Biochemist: What is the starting design, and how does it sit on its target, dihydrofolate reductase from the Patescibacteria group?

The target: MSAELSLIVAHDDKLGIAKNGLIPWHISADLKHFKKITYGYPIIMGRKTHQTIGQPLPGRTNIVVTRDSNYSAPGCLITHSLDEAINLAQSHDDRELFVIGGGELYRQTIDQADRLYVTKIEGDFGCDTFFPDYSRFKLTSQTKSQEGDYHFSFITLENPSFDSAPGST

The 64-residue minibinder: MKEKYDNFDELLEAFEEEVKKIDPDNAGYYVQRKRFKYFPGLSDDATMEEVRKDFLATLEELKQ

Predicted complex (target, then binder):
């Protein structure tokens, strides 16, 4: 049995996730939600996402995917392909593993993802990096929330290919 | 920067103002890293004084 592959993301009305390598919103509730979901599980990220975070996130196995054989990420496990990262994450946990960004890793993994954890943030924040279309995933949970002028929803979606397959469970 | 701040958000805002004087084009990058490092409930349990000292140390490094 292999761990489920989950993606976790916050995006705006245009599927935007970043602008000039930065998250253009500051929502404390989303950071708390991110920790609650990922704590105790392996997290997989690209080099640019690691550079944005700047240090390993505590309580999680931090795995960085980069083609740069000289890349240094103290406190993280460095891998050089998506398949290597997924295999390494699975050796650390048999329940669930998380892709946390960026846009390229989301694009490469979404078709094989079992679950999406999405924070939908109302508005257009002028992003230049985007999450892929996920309209085929089935909504299973939604909670509306607000922080200051930010309006957002925490939603969970499941891959219907596994739920609708004959004999899956 | 002040000797004391009431909360993390005030301290981070003061840090951002100082970084903008030194390296305005990258201020958002430095601020975001500090937010990920010290946001309560996400990362390390640091006191406000420990956070302030780290911010001051970072400002000193950026001036070089």
């Amino acid at each position: 049995m292999s761990a489920e592959l989950s993606l976790i993301v916050a995006h705006d009305d245009k599927l935007g996730i970043a602008k000039n390598g930065l998250i253009p919103w500051h929502i404390s509730a989303d950071l708390k939600h991110f920790k609650k979901i990922t704590y105790g599980y392996p997290i997989i990220m690209g080099r640019k996402t690691h550079q944005t975070i700047g240090q390993p996130l505590p309580g999680r196995t931090n795995i960085v995917v980069t083609r740069d054989s000289n890349y240094s990420a103290p406190g993280c496990l460095i891998t050089h392909s998506l398949d290597e990262a997924i295999n390494l994450a699975q050796s650390h946990d048999d329940r669930e593993l998380f892709v946390i960004g960026g846009g390229e890793l989301y694009r490469q993994t979404i078709d094989q993802a079992d679950r999406l954890y999405v924070t939908k943030i109302e508005g257009d924040f002028g992003c230049d990096t985007f999450f892929p279309d996920y309209s085929r995933f089935k909504l299973t949970s939604q909670t509306k929330s607000q922080e200051g002028d930010y309006h957002f929803s925490f939603i969970t979606l499941e891959n219907p290919s596994f739920d609708s397959a004959p004999g899956s469970t | 920067m002040k000797e004391k701040y009431d909360n993390f958000d005030e301290l981070l805002e003061a840090f951002e103002e100082e970084v903008k004087k030194i390296d305005p084009d990258n201020a958002g990058y430095y601020v975001q890293r500090k937010r990920f490092k010290y946001f309560p409930g996400l990362s390390d349990d640091a006191t406000m004084e420990e956070v302030r000292k780290d911010f001051l140390a970072t400002l000193e490094e950026l001036k070089q």

Structural biologist: All structures and binding effects here are computed and would need confirming by experiment. The binder leans on its second helix. Its Y29, Q32 and F36 cover a patch around target L22, I23, T52 and I53, while its R33 and K37 reach target Q51, G54 and Q55. Binder R35 and F39 lie along target H26, S28, L31 and K32, and the following loop meets target K35. Each step is compared with the parent, the best design so far.

Biochemist: Does L42E make it bind better?

Structural biologist: No, predicted binding stays about the same. This binder loop residue trades packing against target K35 for a salt bridge with target R60, perhaps an even exchange. The parent stays.

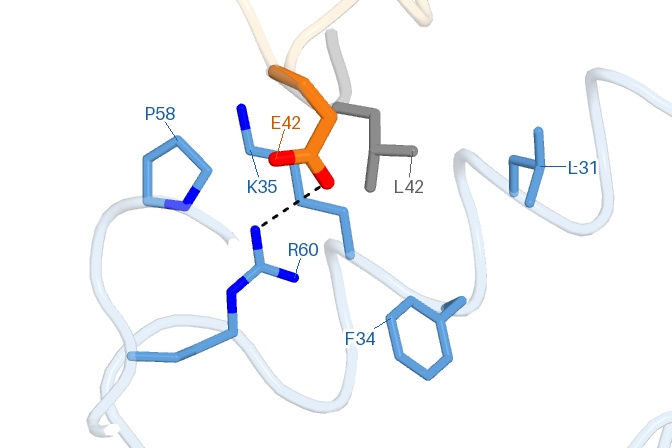
L42E near target K35 and R60, with the old side chain gray, the new one orange and target residues blue. Dashes in these pictures mark polar contacts in a single prediction; the text follows the consensus of the predictions, so the two can differ.

Biochemist: Is the variant with G28I, Q32I and F39M worse than the parent?

Structural biologist: Yes, it is predicted to be worse. In the parent's second helix, G28 grazes target L22, Q32 hydrogen-bonds to the target I23 backbone, and F39 rests against target S28, L31 and K32. The variant cannot be placed reliably, and no single substitution can be blamed. All three are dropped.

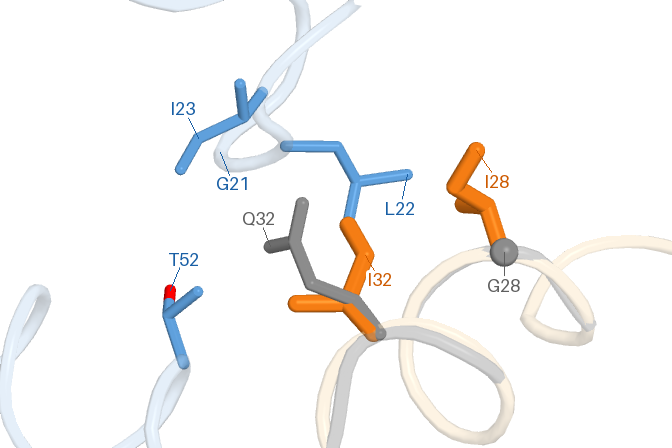
Q32I and G28I laid onto the parent's pose, near target L22, I23 and T52.

Biochemist: Should F39L count as a downgrade?

Structural biologist: No, it is modelled as essentially a lateral move. Leucine still lies against target S28 and L31 but loses phenylalanine's contact with target K32. A smaller hydrophobic side chain seems able to do most of the job, though the parent keeps F39.

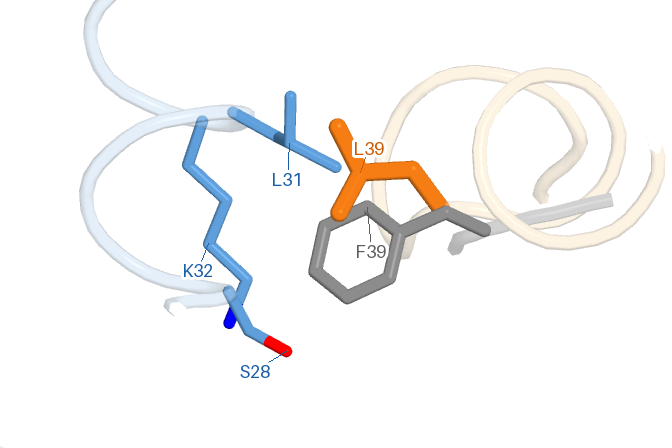
F39L beside target S28, L31 and K32.

Biochemist: Does G41V improve binding?

Structural biologist: No, it is predicted to bind worse. The backbone of binder G41 hydrogen-bonds to target K35. Glycine permits turns that branched valine resists, so the loop may be strained, but the variant's binding arrangement is too uncertain to tell. Glycine stays.

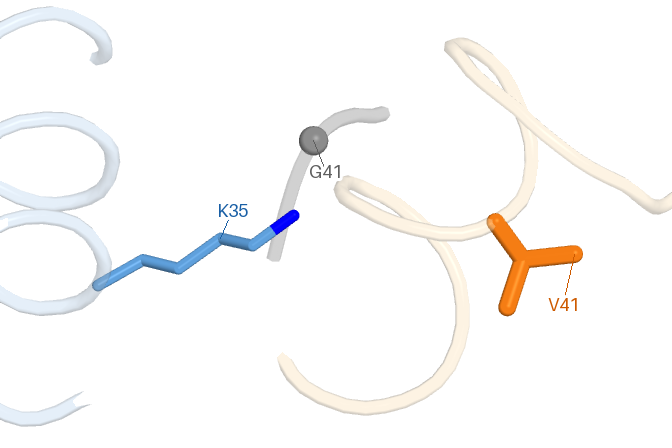
G41V laid onto the parent's pose, near target K35.

Biochemist: Is the combination of G28D, Y29V and R33S worse at binding?

Structural biologist: Yes, it is computed to be worse. In the parent, G28 and Y29 sit by target L22, while R33 hydrogen-bonds to the target Q51 backbone and rests on target G54. Valine and serine may be too short for those contacts, and aspartate brings charge near a hydrophobic residue. With no dependable placement, that is only inference. None is kept.

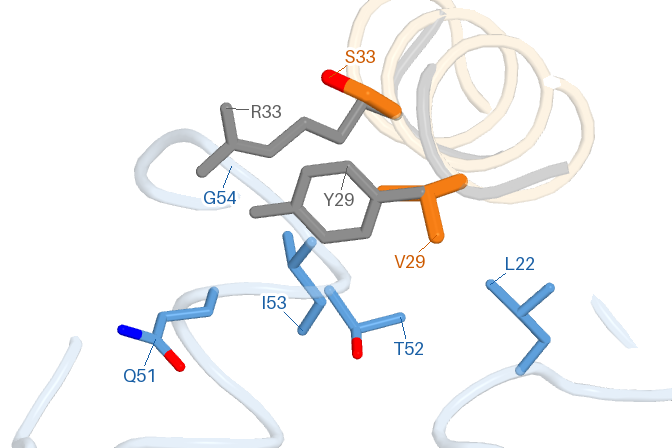
R33S and Y29V laid onto the parent's pose, near target L22, Q51 and G54.

Biochemist: Would Q32L alone be a downgrade?

Structural biologist: Yes, a predicted downgrade. Binder Q32 fits against target L22, I23 and T52 and hydrogen-bonds to the I23 backbone. Leucine is similar in size but lacks the amide, which suggests the polar contact matters even in this greasy patch. The variant's position is unresolved, and Q32 stays.

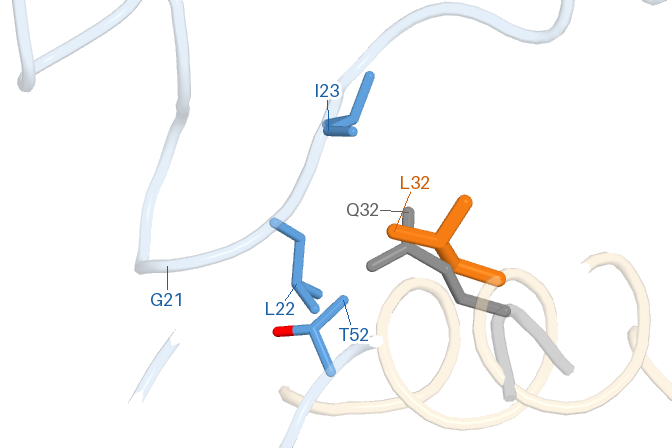
Q32L beside target G21, L22, I23 and T52.

Biochemist: Does D44H help the binder hold the target?

Structural biologist: No, expected binding is about the same. Neither aspartate nor histidine at this binder loop position makes a lasting target contact, which probably explains the indifference. The parent is unchanged.

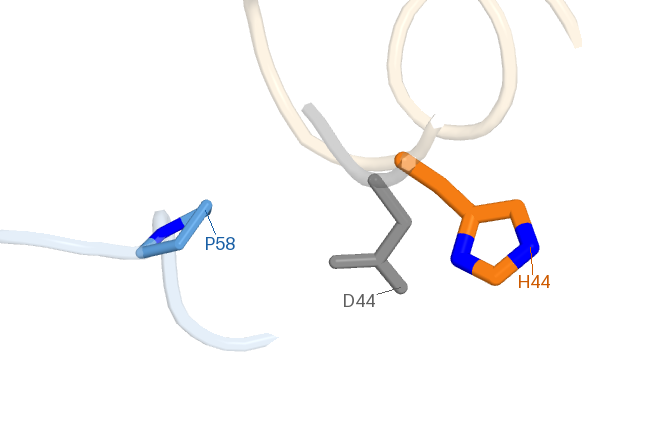
D44H shown with target P58.

Biochemist: Is the variant with Y29L, L42A and D45E worse than the parent?

Structural biologist: No, it is predicted to be better, and it becomes the parent. Binder L29 covers target L22 as tyrosine did, A42 only brushes target K35 where leucine packed against it, and E45, like D45, has no stable partner. Elsewhere, binder R35 gains a hydrogen bond to target H26, and binder F39 exchanges target S28 for K35. The helix may settle differently, but no one substitution can take the credit.

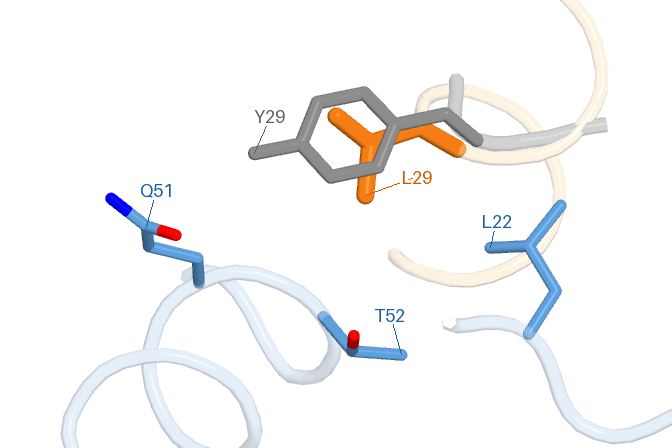
Y29L beside target L22, Q51 and T52.

Biochemist: Should D6K, L29K and A42E together be considered a downgrade?

Structural biologist: Yes, a computed downgrade, so they are discarded. Binder position 6 has no steady contact either way. Binder K29 largely loses leucine's hold on target L22, while E42 forms a salt bridge with target R60, and binder F39 shifts back from target K35 to S28. Losing hydrophobic cover on L22 is a plausible cost, though it isn't isolated.

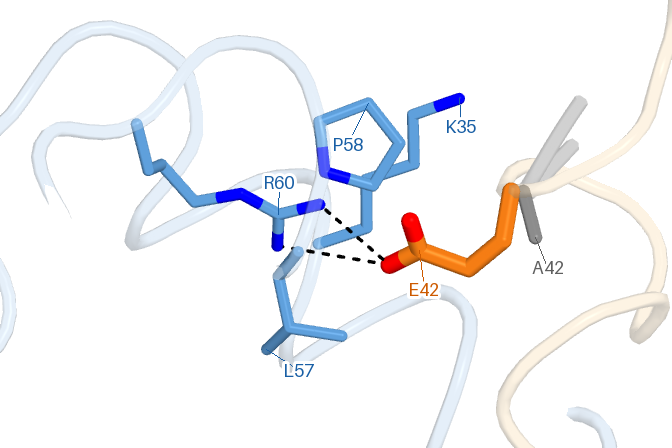
A42E near target K35, L57, P58 and R60.

Biochemist: Does R35Q make it bind better?

Structural biologist: No, it is modelled to bind worse. Arginine and glutamine at this binder position both lie against target H26 and hydrogen-bond to it, so the contacts don't explain the drop. The parent keeps R35.

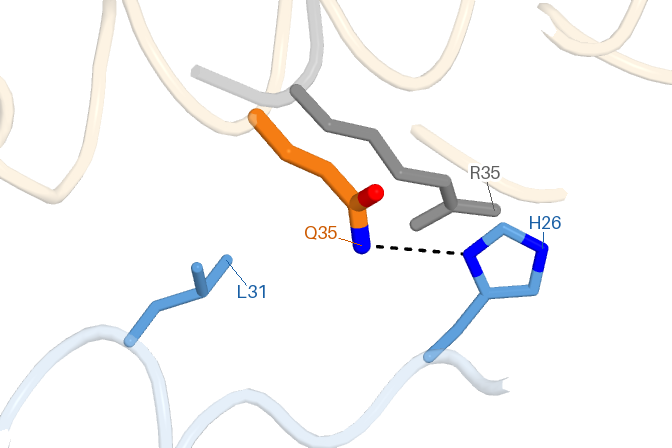
R35Q beside target H26 and L31.

Biochemist: Is a variant carrying R35M, F36A and P40M worse at binding?

Structural biologist: No, it is predicted to be far better, and all three carry forward. Binder M35 gives up the hydrogen bond to target H26 but packs against both H26 and L31. Binder F36 touched target I23, L31, T52 and I53, and alanine keeps only I53. Binder P40 hardly reached target K32, whereas methionine nestles among target L31, F34 and L57, and its backbone hydrogen-bonds to target R60. Binder F39 also moves from target K35 to S28. Filling that hydrophobic patch is an attractive explanation, perhaps with alanine making room, but the effects can't be separated.

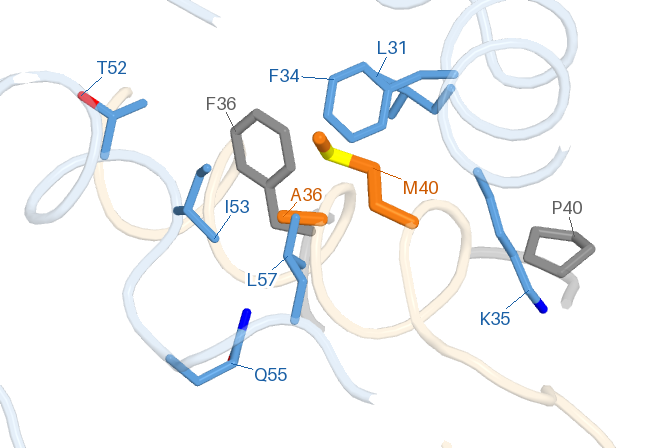
F36A and P40M among target L31, F34, I53 and L57.

Biochemist: Do L29F, F39Q and G41F amount to a downgrade?

Structural biologist: Yes, a large predicted downgrade, and the parent stands. Its L29 covers target L22, its F39 lies on target S28, L31 and K32, and its G41 skims target K35, P58 and R60. Glutamine would put a polar group on L31, and the new rings might crowd their sites, but there is no trustworthy bound structure to confirm either idea.

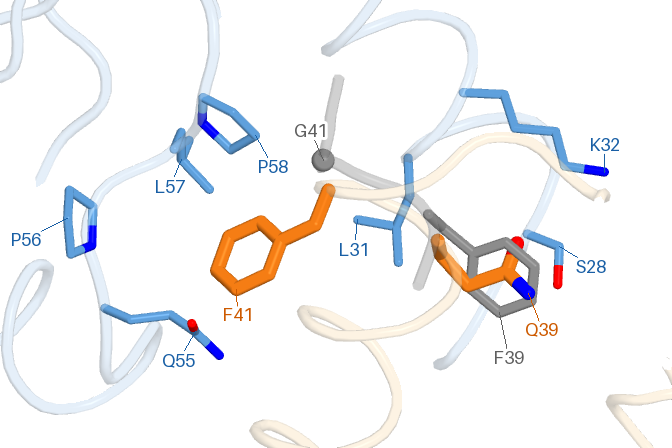
G41F and F39Q with target S28, L31, K32 and P58.

Biochemist: Does M35H strengthen binding?

Structural biologist: Yes, predicted binding goes up, giving a new parent. Histidine keeps methionine's packing against target H26 and L31 and adds hydrogen bonds to target H26 and S28. Binder D9 also gains a hydrogen bond to H26, although binder Q32 and A36 lose their packing on target T52 and I53 respectively. A ring that both packs and hydrogen-bonds seems well suited to this partly polar site.

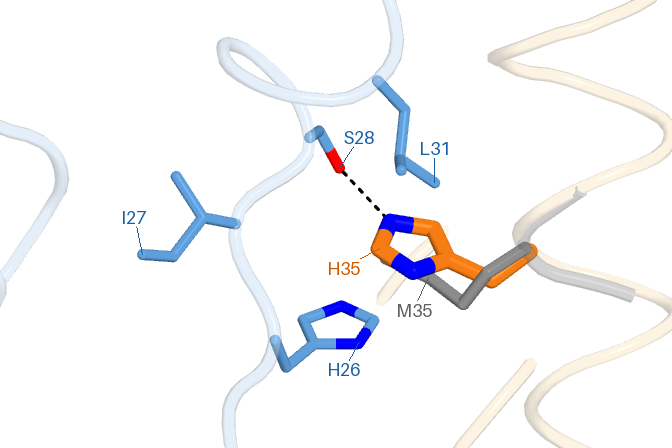
M35H beside target H26, I27, S28 and L31.

Biochemist: Is the variant with L12I, H35M and L56I worse than that parent?

Structural biologist: Yes, it is computed to be far worse and is set aside. Returning to methionine removes the hydrogen bonds to target H26 and S28, and binder D9 loses its bond too, while packing on target T52 and I53 returns. Binder I12 lacks leucine's faint touch on H26, and binder position 56 has no regular contact either way. The reversal probably explains part of the loss, and the branched isoleucines might also unsettle the first and third helices.

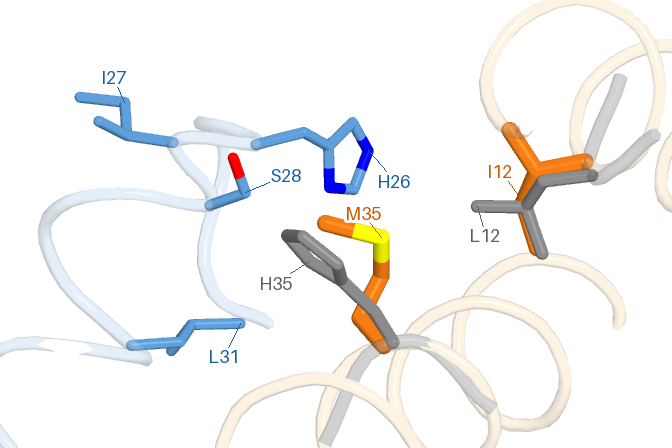
H35M and L12I with target H26, S28 and L31.

Biochemist: Should A36Q be seen as a downgrade?

Structural biologist: No, the prediction is essentially level. Binder A36 only grazes target L31 and I53. Glutamine packs against L31, and binder R33 gains a hydrogen bond to the target T52 backbone. The added contacts bring no clear benefit, so alanine stays.

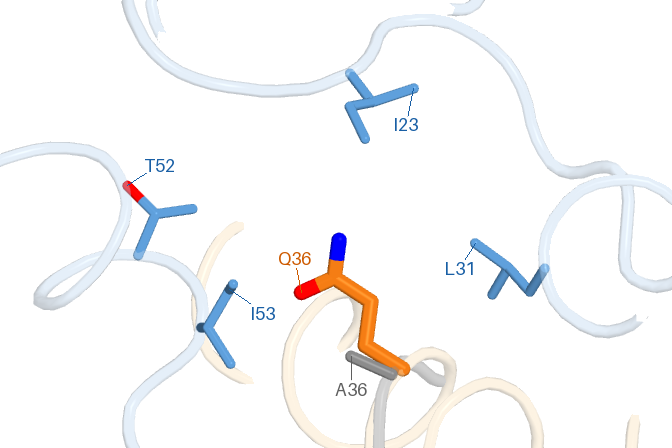
A36Q among target I23, L31, T52 and I53.

Biochemist: Do D9N, L12F and R33Y make it bind better?

Structural biologist: No, it is predicted to bind far worse. Binder N9 touches target Y150 instead of bonding to target H26, and F12 loses its light contact with H26. Binder Y33 spreads over target T52, I53 and G54 but lacks arginine's hydrogen bond to the target Q51 backbone. Binder V31 now meets H26, and binder A36 and M40 meet I53, yet binder L29, H35 and K37 lose their links to target L22, S28 and Q55 respectively. That suggests a shifted interface, with no single culprit established. None is kept.

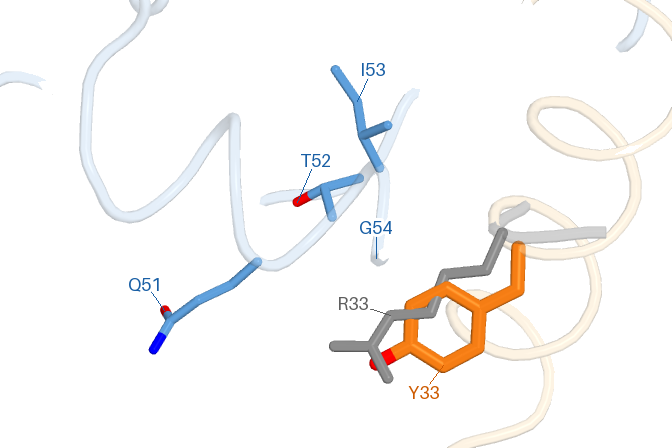
R33Y beside target Q51, T52, I53 and G54.

Biochemist: Which design comes out best overall?

Structural biologist: The one carrying Y29L, R35H, F36A, P40M, L42A and D45E. It is predicted to bind far better than the start, and its interface is modelled with confidence.

Its sequence: MKEKYDNFDELLEAFEEEVKKIDPDNAGLYVQRKHAKYFMGASDEATMEEVRKDFLATLEELKQ

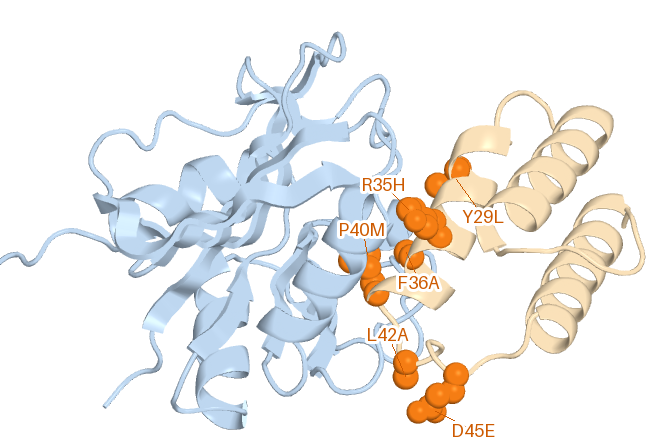
The whole final complex, with the target pale blue, the binder pale orange and side chains that differ from the start as orange spheres.

Biochemist: So what does this target want from a binder?

Structural biologist: The predictions favor a helix that combines hydrophobic packing with well-placed hydrogen bonds. For packing, they favor leucine at binder position 29 against target L22, phenylalanine or leucine at 39 against target L31, and methionine at 40 reaching target L31, F34 and L57, with alanine or glutamine at 36. The support for L29, A36 and M40 comes from combined substitutions.

For hydrogen bonds, they favor histidine at binder position 35, pairing with target H26 and S28, and glutamine at 32, bonding to the target I23 backbone. Single substitutions support both. Binder D9, R33 and K37 complete the interface at target H26, Q51 and Q55.

They disfavor leucine at binder position 32, glutamine at 35 and valine in place of G41. Less certainly, they argue against polar residues at 29 or 39 and against replacing R33. An extra salt bridge from the binder's loop to target R60 brings no clear predicted gain.